A serine on a strand of the target sat at the heart of this site, offering its backbone for hydrogen bonds to a strand of the binder. The target was a bacterial Peptidase A2 domain-containing protein, and the binder was a 63-residue minibinder. All structures and binding effects here were computed, and would need experiments to confirm them.

The target sequence: MTMNFRYRKFPVDQNNCPFPDKKSSLRPVIQIDFDSPNGGLSYLVLIDSGADYCLFHATIGEQLGLEIKKGTPLTFYGTSGEPQKAYFHNITFKIGGHEHVANVGFSYEMEKLAYGILGQDGFFDQWVVKFEYHKENVELKKI

The starting binder: MVVKVEYIQPSGKTLIYVGRPADHAIDFLKENAGMTDKEVEALDDEQIVALYEKHGAKVEEIN

Predicted complex (target, then binder):
Amino acid sequence: MTMNFRYRKFPVDQNNCPFPDKKSSLRPVIQIDFDSPNGGLSYLVLIDSGADYCLFHATIGEQLGLEIKKGTPLTFYGTSGEPQKAYFHNITFKIGGHEHVANVGFSYEMEKLAYGILGQDGFFDQWVVKFEYHKENVELKKI
Amino acid sequence: MVVKVEYIQPSGKTLIYVGRPADHAIDFLKENAGMTDKEVEALDDEQIVALYEKHGAKVEEIN
Repeated sequence: MTMNFRYRKFPVDQNNCPFPDKKSSLRPVIQIDFDSPNGGLSYLVLIDSGADYCLFHATIGEQLGLEIKKGTPLTFYGTSGEPQKAYFHNITFKIGGHEHVANVGFSYEMEKLAYGILGQDGFFDQWVVKFEYHKENVELKKI
Repeated sequence: MVVKVEYIQPSGKTLIYVGRPADHAIDFLKENAGMTDKEVEALDDEQIVALYEKHGAKVEEIN
């Protein structure tokens, strides 16, 4: 099974960009979906091969009815080097309508605001990922 | 500024975005307000929040 997603555009800070003519960044951010007692929820996540784990903002977990801090705790370090906490829960969501089960960390401490993260354990261990930046496309093939 | 943006998609599912207002604004405003990339890139956070709300999204600041 093979799925394709377009890269999404994000404005760049012109005062903090090494390329004077660059107006936006392209990132492989995709939508995932959750079944919920109050209807379906959707969430945006970055496909990030540099991340060890999948990490979502804890607000999403609360919306799903999770007791966030009852998950398995993990301390992680962002780019600042400051320790941050995540709580891991085994959850089910859909990628392009395909059911996906993974152990995902939920954190209140994602202060460098990013979408959720799909990392090595929990995503890349189940999908072959082809990044086609010049086509603004990312291809996912189920292993 | 961190916001939770919440809106109902055509599929009937509620999309929840958590992050800086600008980081989802291009996708949202192109689709819901017919704006160009250039028009969205010129907006500040307050203008983006107002446009989210004008086009049916609920916005809540989170610290």

That serine was target Ser42, and it paired with binder Thr14 and Ile16 in strand 2. Each design made one or two swaps in the baseline, meaning the best binder so far.

We began in the binder's second helix with p.Glu41Leu, where the glutamate had rested against target Lys23. The swap was expected to enhance affinity, and it entered the baseline. Leucine kept that contact and added target Pro11. A modest nonpolar side chain probably suited the proline ring and the lysine's hydrocarbon stem.

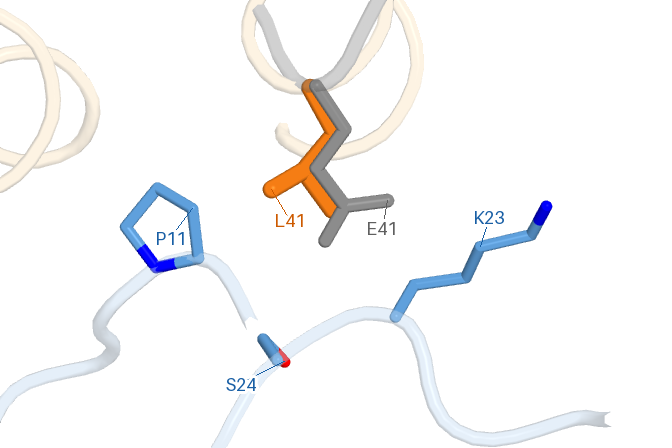
The p.Glu41Leu swap, with the old side chain gray, the new one orange, and target Pro11, Lys23 and Ser24 blue. Here and below, any dashes link polar atoms that lie close in one sampled model; some don't hold up in repeat predictions, and the text doesn't count them.

Next, p.Ile16Leu came with p.Leu41Phe. Binder Ile16 had touched target Leu41, Ile60 and Gln63, while the binder's own Leu41 lay on target Pro11 and Lys23. Predicted affinity fell sharply. Leu16 kept the backbone pairing but lost target Leu41, and the phenylalanine added target Ser24. Altered branching or extra bulk could have been responsible.

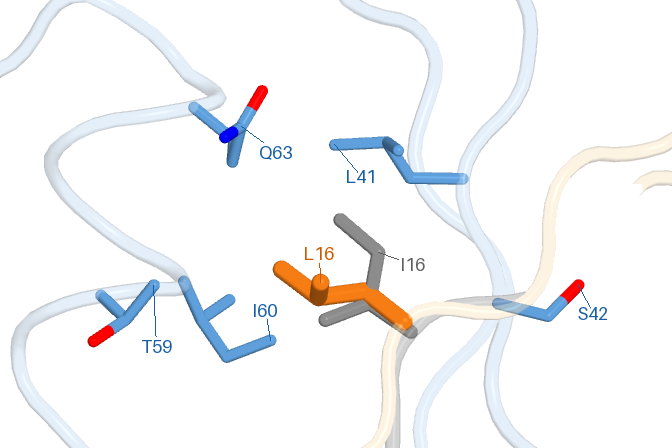
The p.Ile16Leu swap beside target Leu41, Ser42, Ile60 and Gln63.

With p.Leu41Trp, only the leucine on target Pro11 and Lys23 changed. This design was expected to reduce affinity. Tryptophan held Pro11 but traded Lys23 for target Ser24, suggesting that the ring was too large to sit where leucine had.

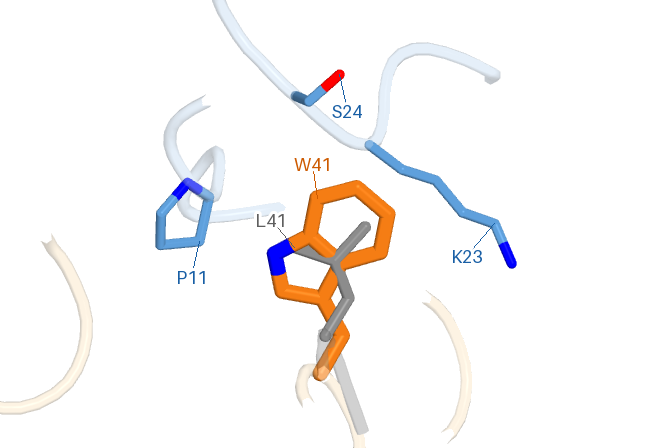
The p.Leu41Trp swap near target Pro11, Lys23 and Ser24.

In strand 2, p.Lys13Tyr replaced a lysine that touched target Gly40 and formed a salt bridge with target Asp33. It was expected to enhance affinity and was kept. Tyrosine still lay against both, reached target Leu41 and hydrogen-bonded to target Asp35. A broad ring with a polar tip apparently outweighed the lost charge pair.

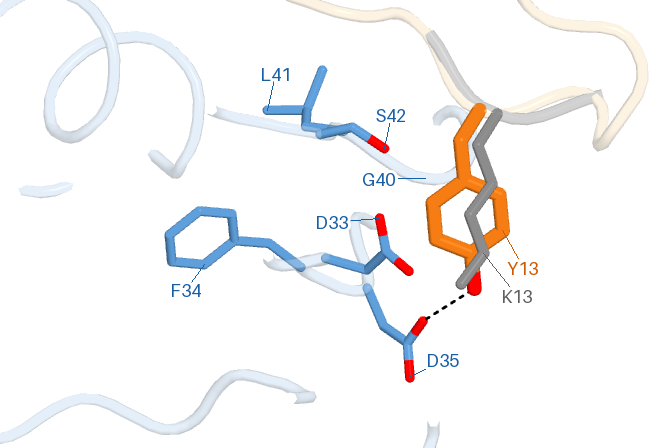
The p.Lys13Tyr swap among target Asp33, Asp35, Gly40 and Leu41.

Then p.Leu15Gln in strand 2 joined p.Asp23Asn in helix 1. The leucine had covered target Ser42 and Leu44, and the aspartate target Phe10 and Ala114. Together they were expected to reduce affinity greatly. Glutamine hydrogen-bonded to the Ser42 backbone but left Leu44, while asparagine left Ala114. Lost packing was a plausible cause, though neither swap was tested alone.

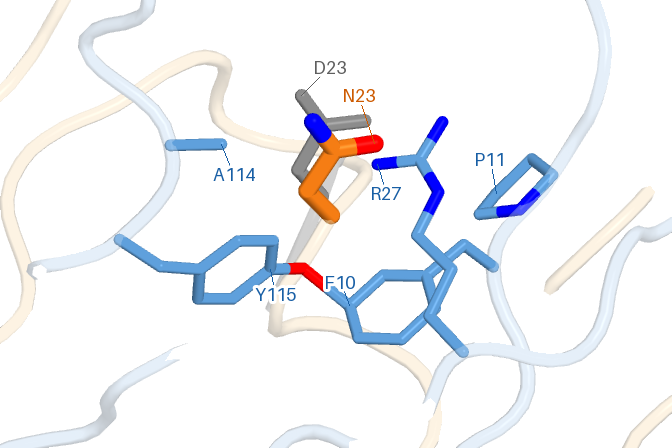
The p.Asp23Asn swap near target Phe10 and Ala114.

Another design combined p.Val2Arg, in a loop touching target Glu111, with p.Val18Leu, in strand 2 against target His57. The pair was expected to enhance affinity, and both were carried forward. Arginine added a hydrogen bond to the Glu111 backbone, leucine stayed on His57, and binder Leu15 and Tyr17 picked up target Tyr43 and Leu44, respectively. Either the new bond or a better-seated strand might have helped.

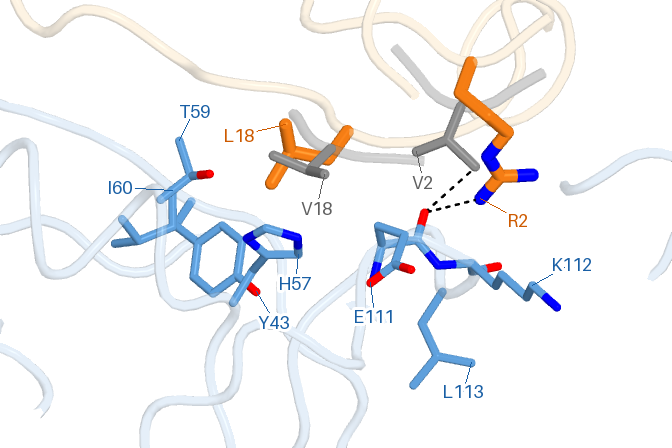
The p.Val2Arg and p.Val18Leu swaps with target His57, Thr59 and Glu111.

In helix 1, p.Ile26Tyr changed a residue lying on target Lys9 and Pro11. Affinity was predicted to fall. Tyrosine kept both and reached target Ser24, but contacts shifted elsewhere, with binder His24 losing target Phe10. The larger ring may have nudged the helix out of place.

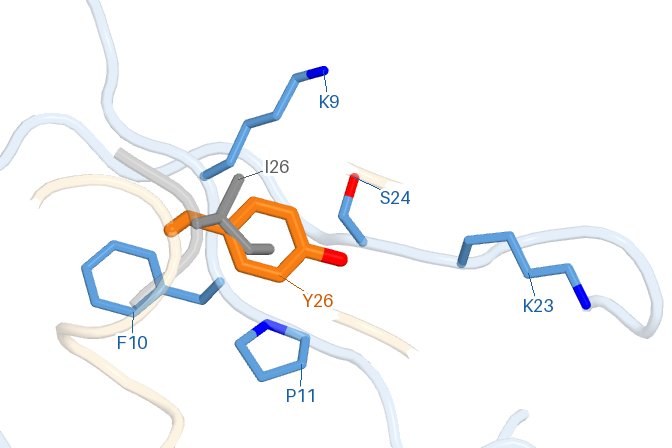
The p.Ile26Tyr swap beside target Lys9, Pro11 and Ser24.

Back on strand 2, p.Leu18Ser replaced the leucine against target His57. This was expected to reduce affinity. Serine only grazed target His57, Leu113 and Ala114, and was probably too small and polar to cover that surface.

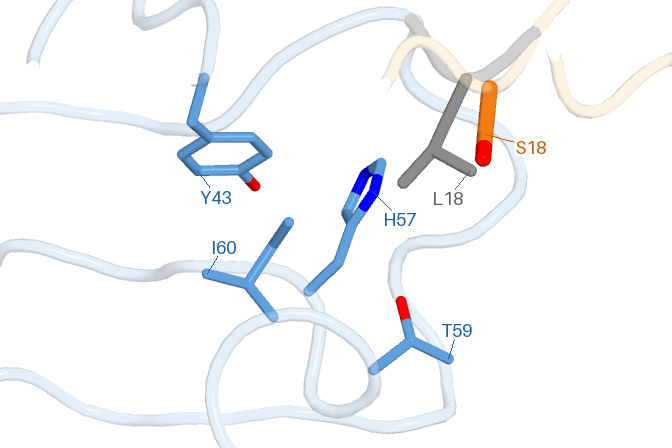
The p.Leu18Ser swap near target His57, Thr59 and Ile60.

Next door, p.Tyr17Met exchanged a tyrosine resting on target Leu44. The swap was expected to enhance affinity, so it joined the baseline. Methionine touched the same residue. Its flexible chain may have fitted more easily, but the contacts did not explain the gain.

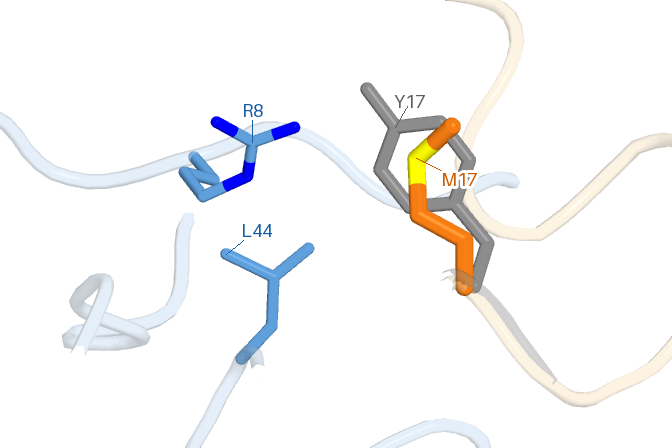
The p.Tyr17Met swap with target Arg8 and Leu44.

The pairing of p.Leu15Ala and p.Asp23His altered the leucine on target Ser42 and Leu44 and the aspartate on target Ala114. A large drop in affinity was predicted. Histidine retained Ala114, whereas alanine lost Leu44 and scarcely reached Ser42. That pointed toward missing packing at binder position 15, without clearing the histidine.

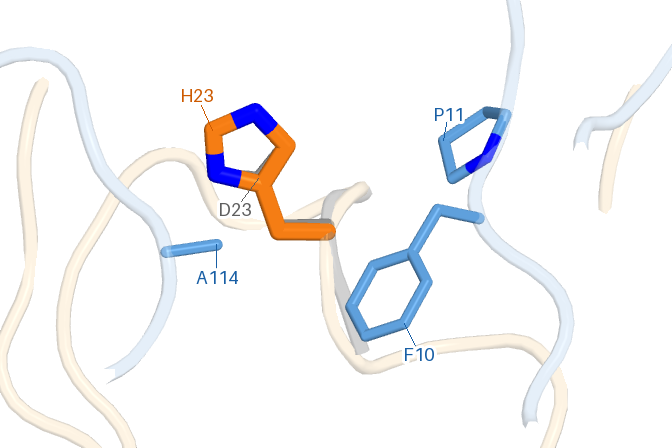
The p.Asp23His swap near target Phe10, Pro11 and Ala114.

Then came p.Leu18Asn with p.Asp23Phe. In this baseline the leucine spanned target His57, Thr59 and Ile60, and the aspartate met target Ala114. The design was expected to reduce affinity. Phenylalanine gained target Phe10 and Tyr115, but asparagine gave up the leucine's whole patch, a loss the new aromatic contacts perhaps could not repay.

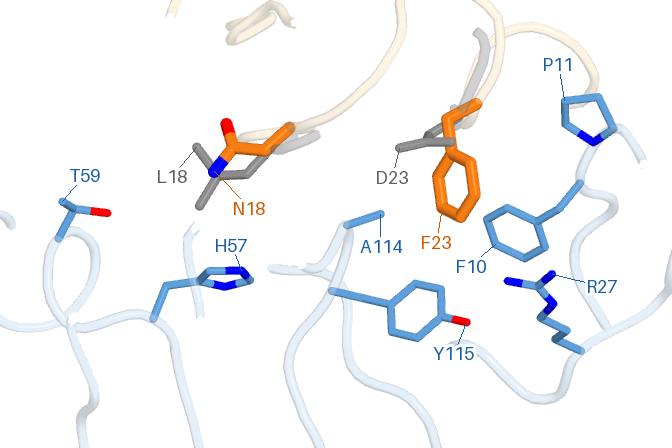
The p.Leu18Asn and p.Asp23Phe swaps with target Phe10, His57, Ala114 and Tyr115.

In helix 2, p.Leu41Val shortened the side chain on target Pro11 and Lys23. Predicted affinity was about the same, and leucine stayed. Valine kept only Lys23, while binder Asp37 gained a hydrogen bond to target Ser24. Modest size and nonpolar character thus seemed to matter more than reaching Pro11.

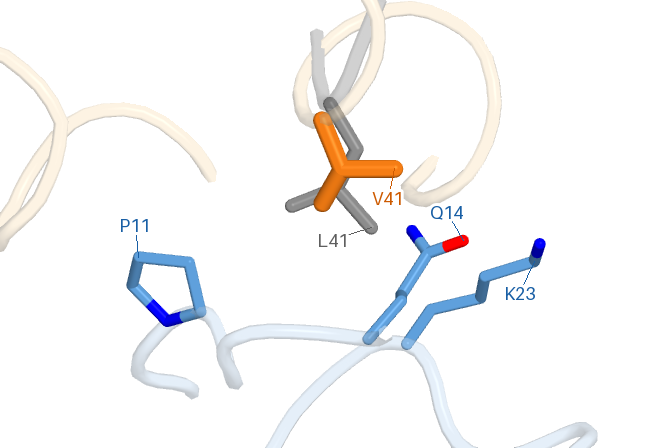
The p.Leu41Val swap beside target Pro11, Gln14 and Lys23.

In the loop, p.Arg2Leu replaced the arginine that lay against target Glu111 and bonded to its backbone. Affinity was expected to hold steady, so the baseline stood. Leucine preserved the packing without the hydrogen bond, suggesting that neither the bond nor the charge was essential.

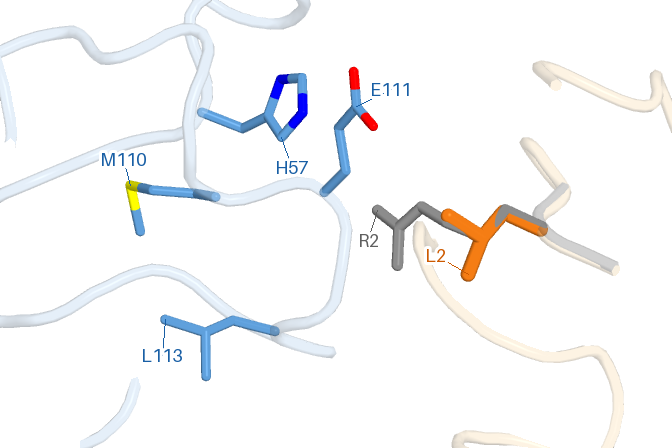
The p.Arg2Leu swap near target Met110, Glu111 and Leu113.

The next design joined p.Ile16Phe, at the isoleucine on target Leu41 and Ile60, with p.Asp23Phe, at the aspartate on target Ala114. It was expected to reduce affinity. Both rings kept the old contacts, with Phe16 adding target Gln63 and Phe23 adding target Phe10 and Tyr115. Binder His24 lost Phe10, however, so the added bulk may have displaced useful neighbors.

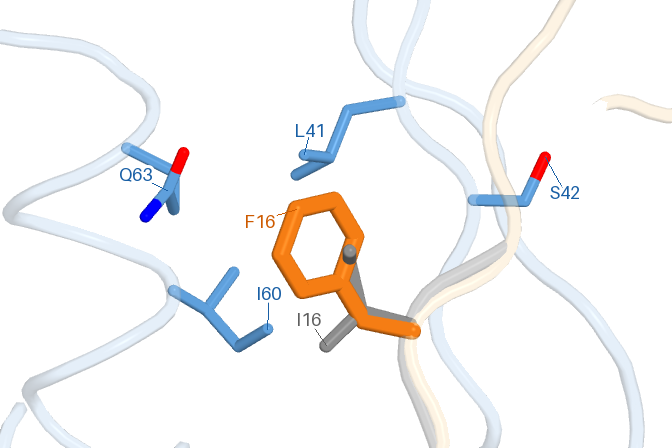
The p.Ile16Phe swap among target Leu41, Ile60 and Gln63.

Another paired p.Tyr13His with p.His24Gly. The tyrosine had engaged target Asp33, Asp35, Gly40 and Leu41. Binder His24, in helix 1, had touched target Phe10, Leu44 and Ala114, hydrogen-bonding to the alanine's backbone. These swaps were expected to reduce affinity substantially. His13 lost Asp35 and Leu41, and glycine made no lasting contact. Both losses could have mattered, and glycine might also have loosened the helix.

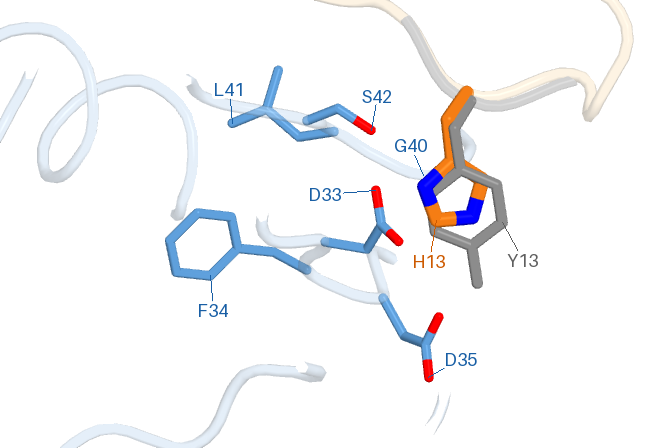
The p.Tyr13His swap with target Asp33, Asp35, Gly40 and Leu41.

On its own, p.Ile16Met changed the isoleucine on target Leu41 and Ile60. Computed affinity hardly moved, and isoleucine was retained. Methionine kept both contacts and the backbone pairing, and extended to target Thr59 and Gln63. A flexible chain seemed acceptable here, though its longer reach brought no clear benefit.

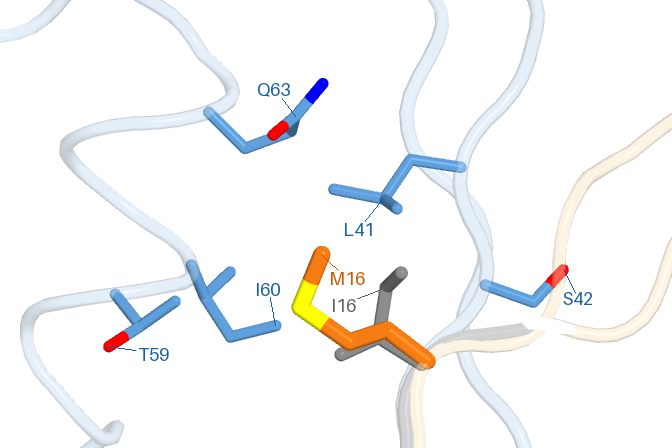
The p.Ile16Met swap beside target Leu41, Thr59, Ile60 and Gln63.

Along the same strand, p.Leu15Phe accompanied p.Leu18Gln. The first leucine had covered target Ser42 and Leu44, the second target His57, Thr59 and Ile60. The combination was expected to reduce affinity sharply. Phenylalanine kept its predecessor's partners, while glutamine exchanged its packing for a hydrogen bond to Thr59. That was probably a poor trade, although the ring might also have fitted badly.

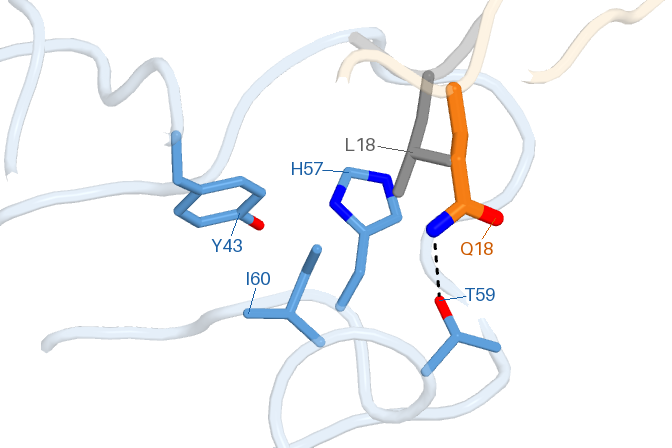
The p.Leu18Gln swap near target His57, Thr59 and Ile60.

In helix 1, p.Ala22Lys lengthened a residue that only brushed target Pro11. Predicted affinity was essentially unchanged, and alanine remained. Lysine settled against the proline, but that contact was perhaps too peripheral to matter.

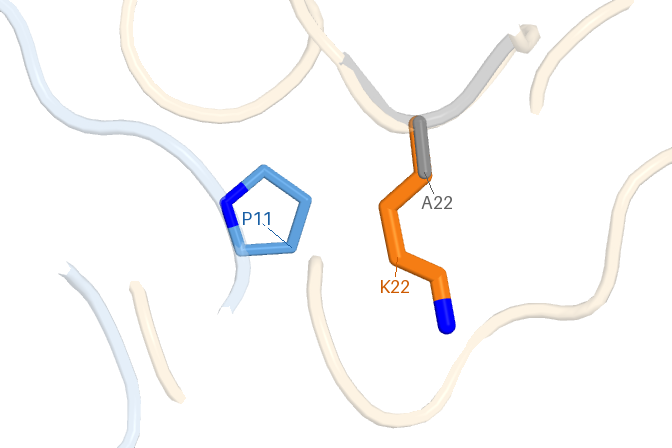
The p.Ala22Lys swap next to target Pro11.

The best design overall therefore carried p.Val2Arg, p.Lys13Tyr, p.Tyr17Met, p.Val18Leu and p.Glu41Leu. Together these were expected to enhance affinity greatly over the start, and the interface was modelled with confidence.

Its sequence: MRVKVEYIQPSGYTLIMLGRPADHAIDFLKENAGMTDKEVLALDDEQIVALYEKHGAKVEEIN

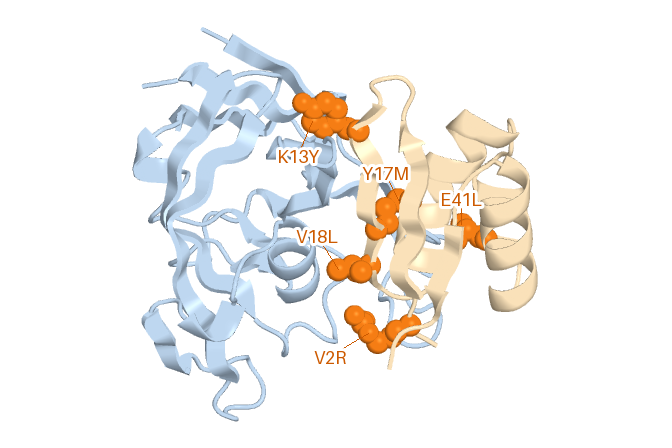
The whole final complex, with the target pale blue, the binder pale orange and side chains that differ from the start as orange spheres.

So what did this target want? The predictions favored a binder strand paired with target Gly40 and Ser42 and lined with well-fitted side chains. On the binder, that meant tyrosine at 13 to reach target Asp35, leucine at 15 and methionine at 17 over target Leu44, isoleucine or methionine at 16 against target Leu41 and Ile60, and leucine at 18 on target His57. Around the strand, they favored a modest aliphatic residue at binder position 41 and isoleucine at 26, with His24 retained against target Phe10 and Ala114. Binder positions 2 and 22 tolerated the alternatives tried.

The predictions argued against large rings at binder positions 26 and 41, and against polar residues at 18. Designs that replaced binder Leu15, Asp23 or His24 also fared worse, though always with a second swap present. Across the site, fit appeared to count for more than simply touching more of the target.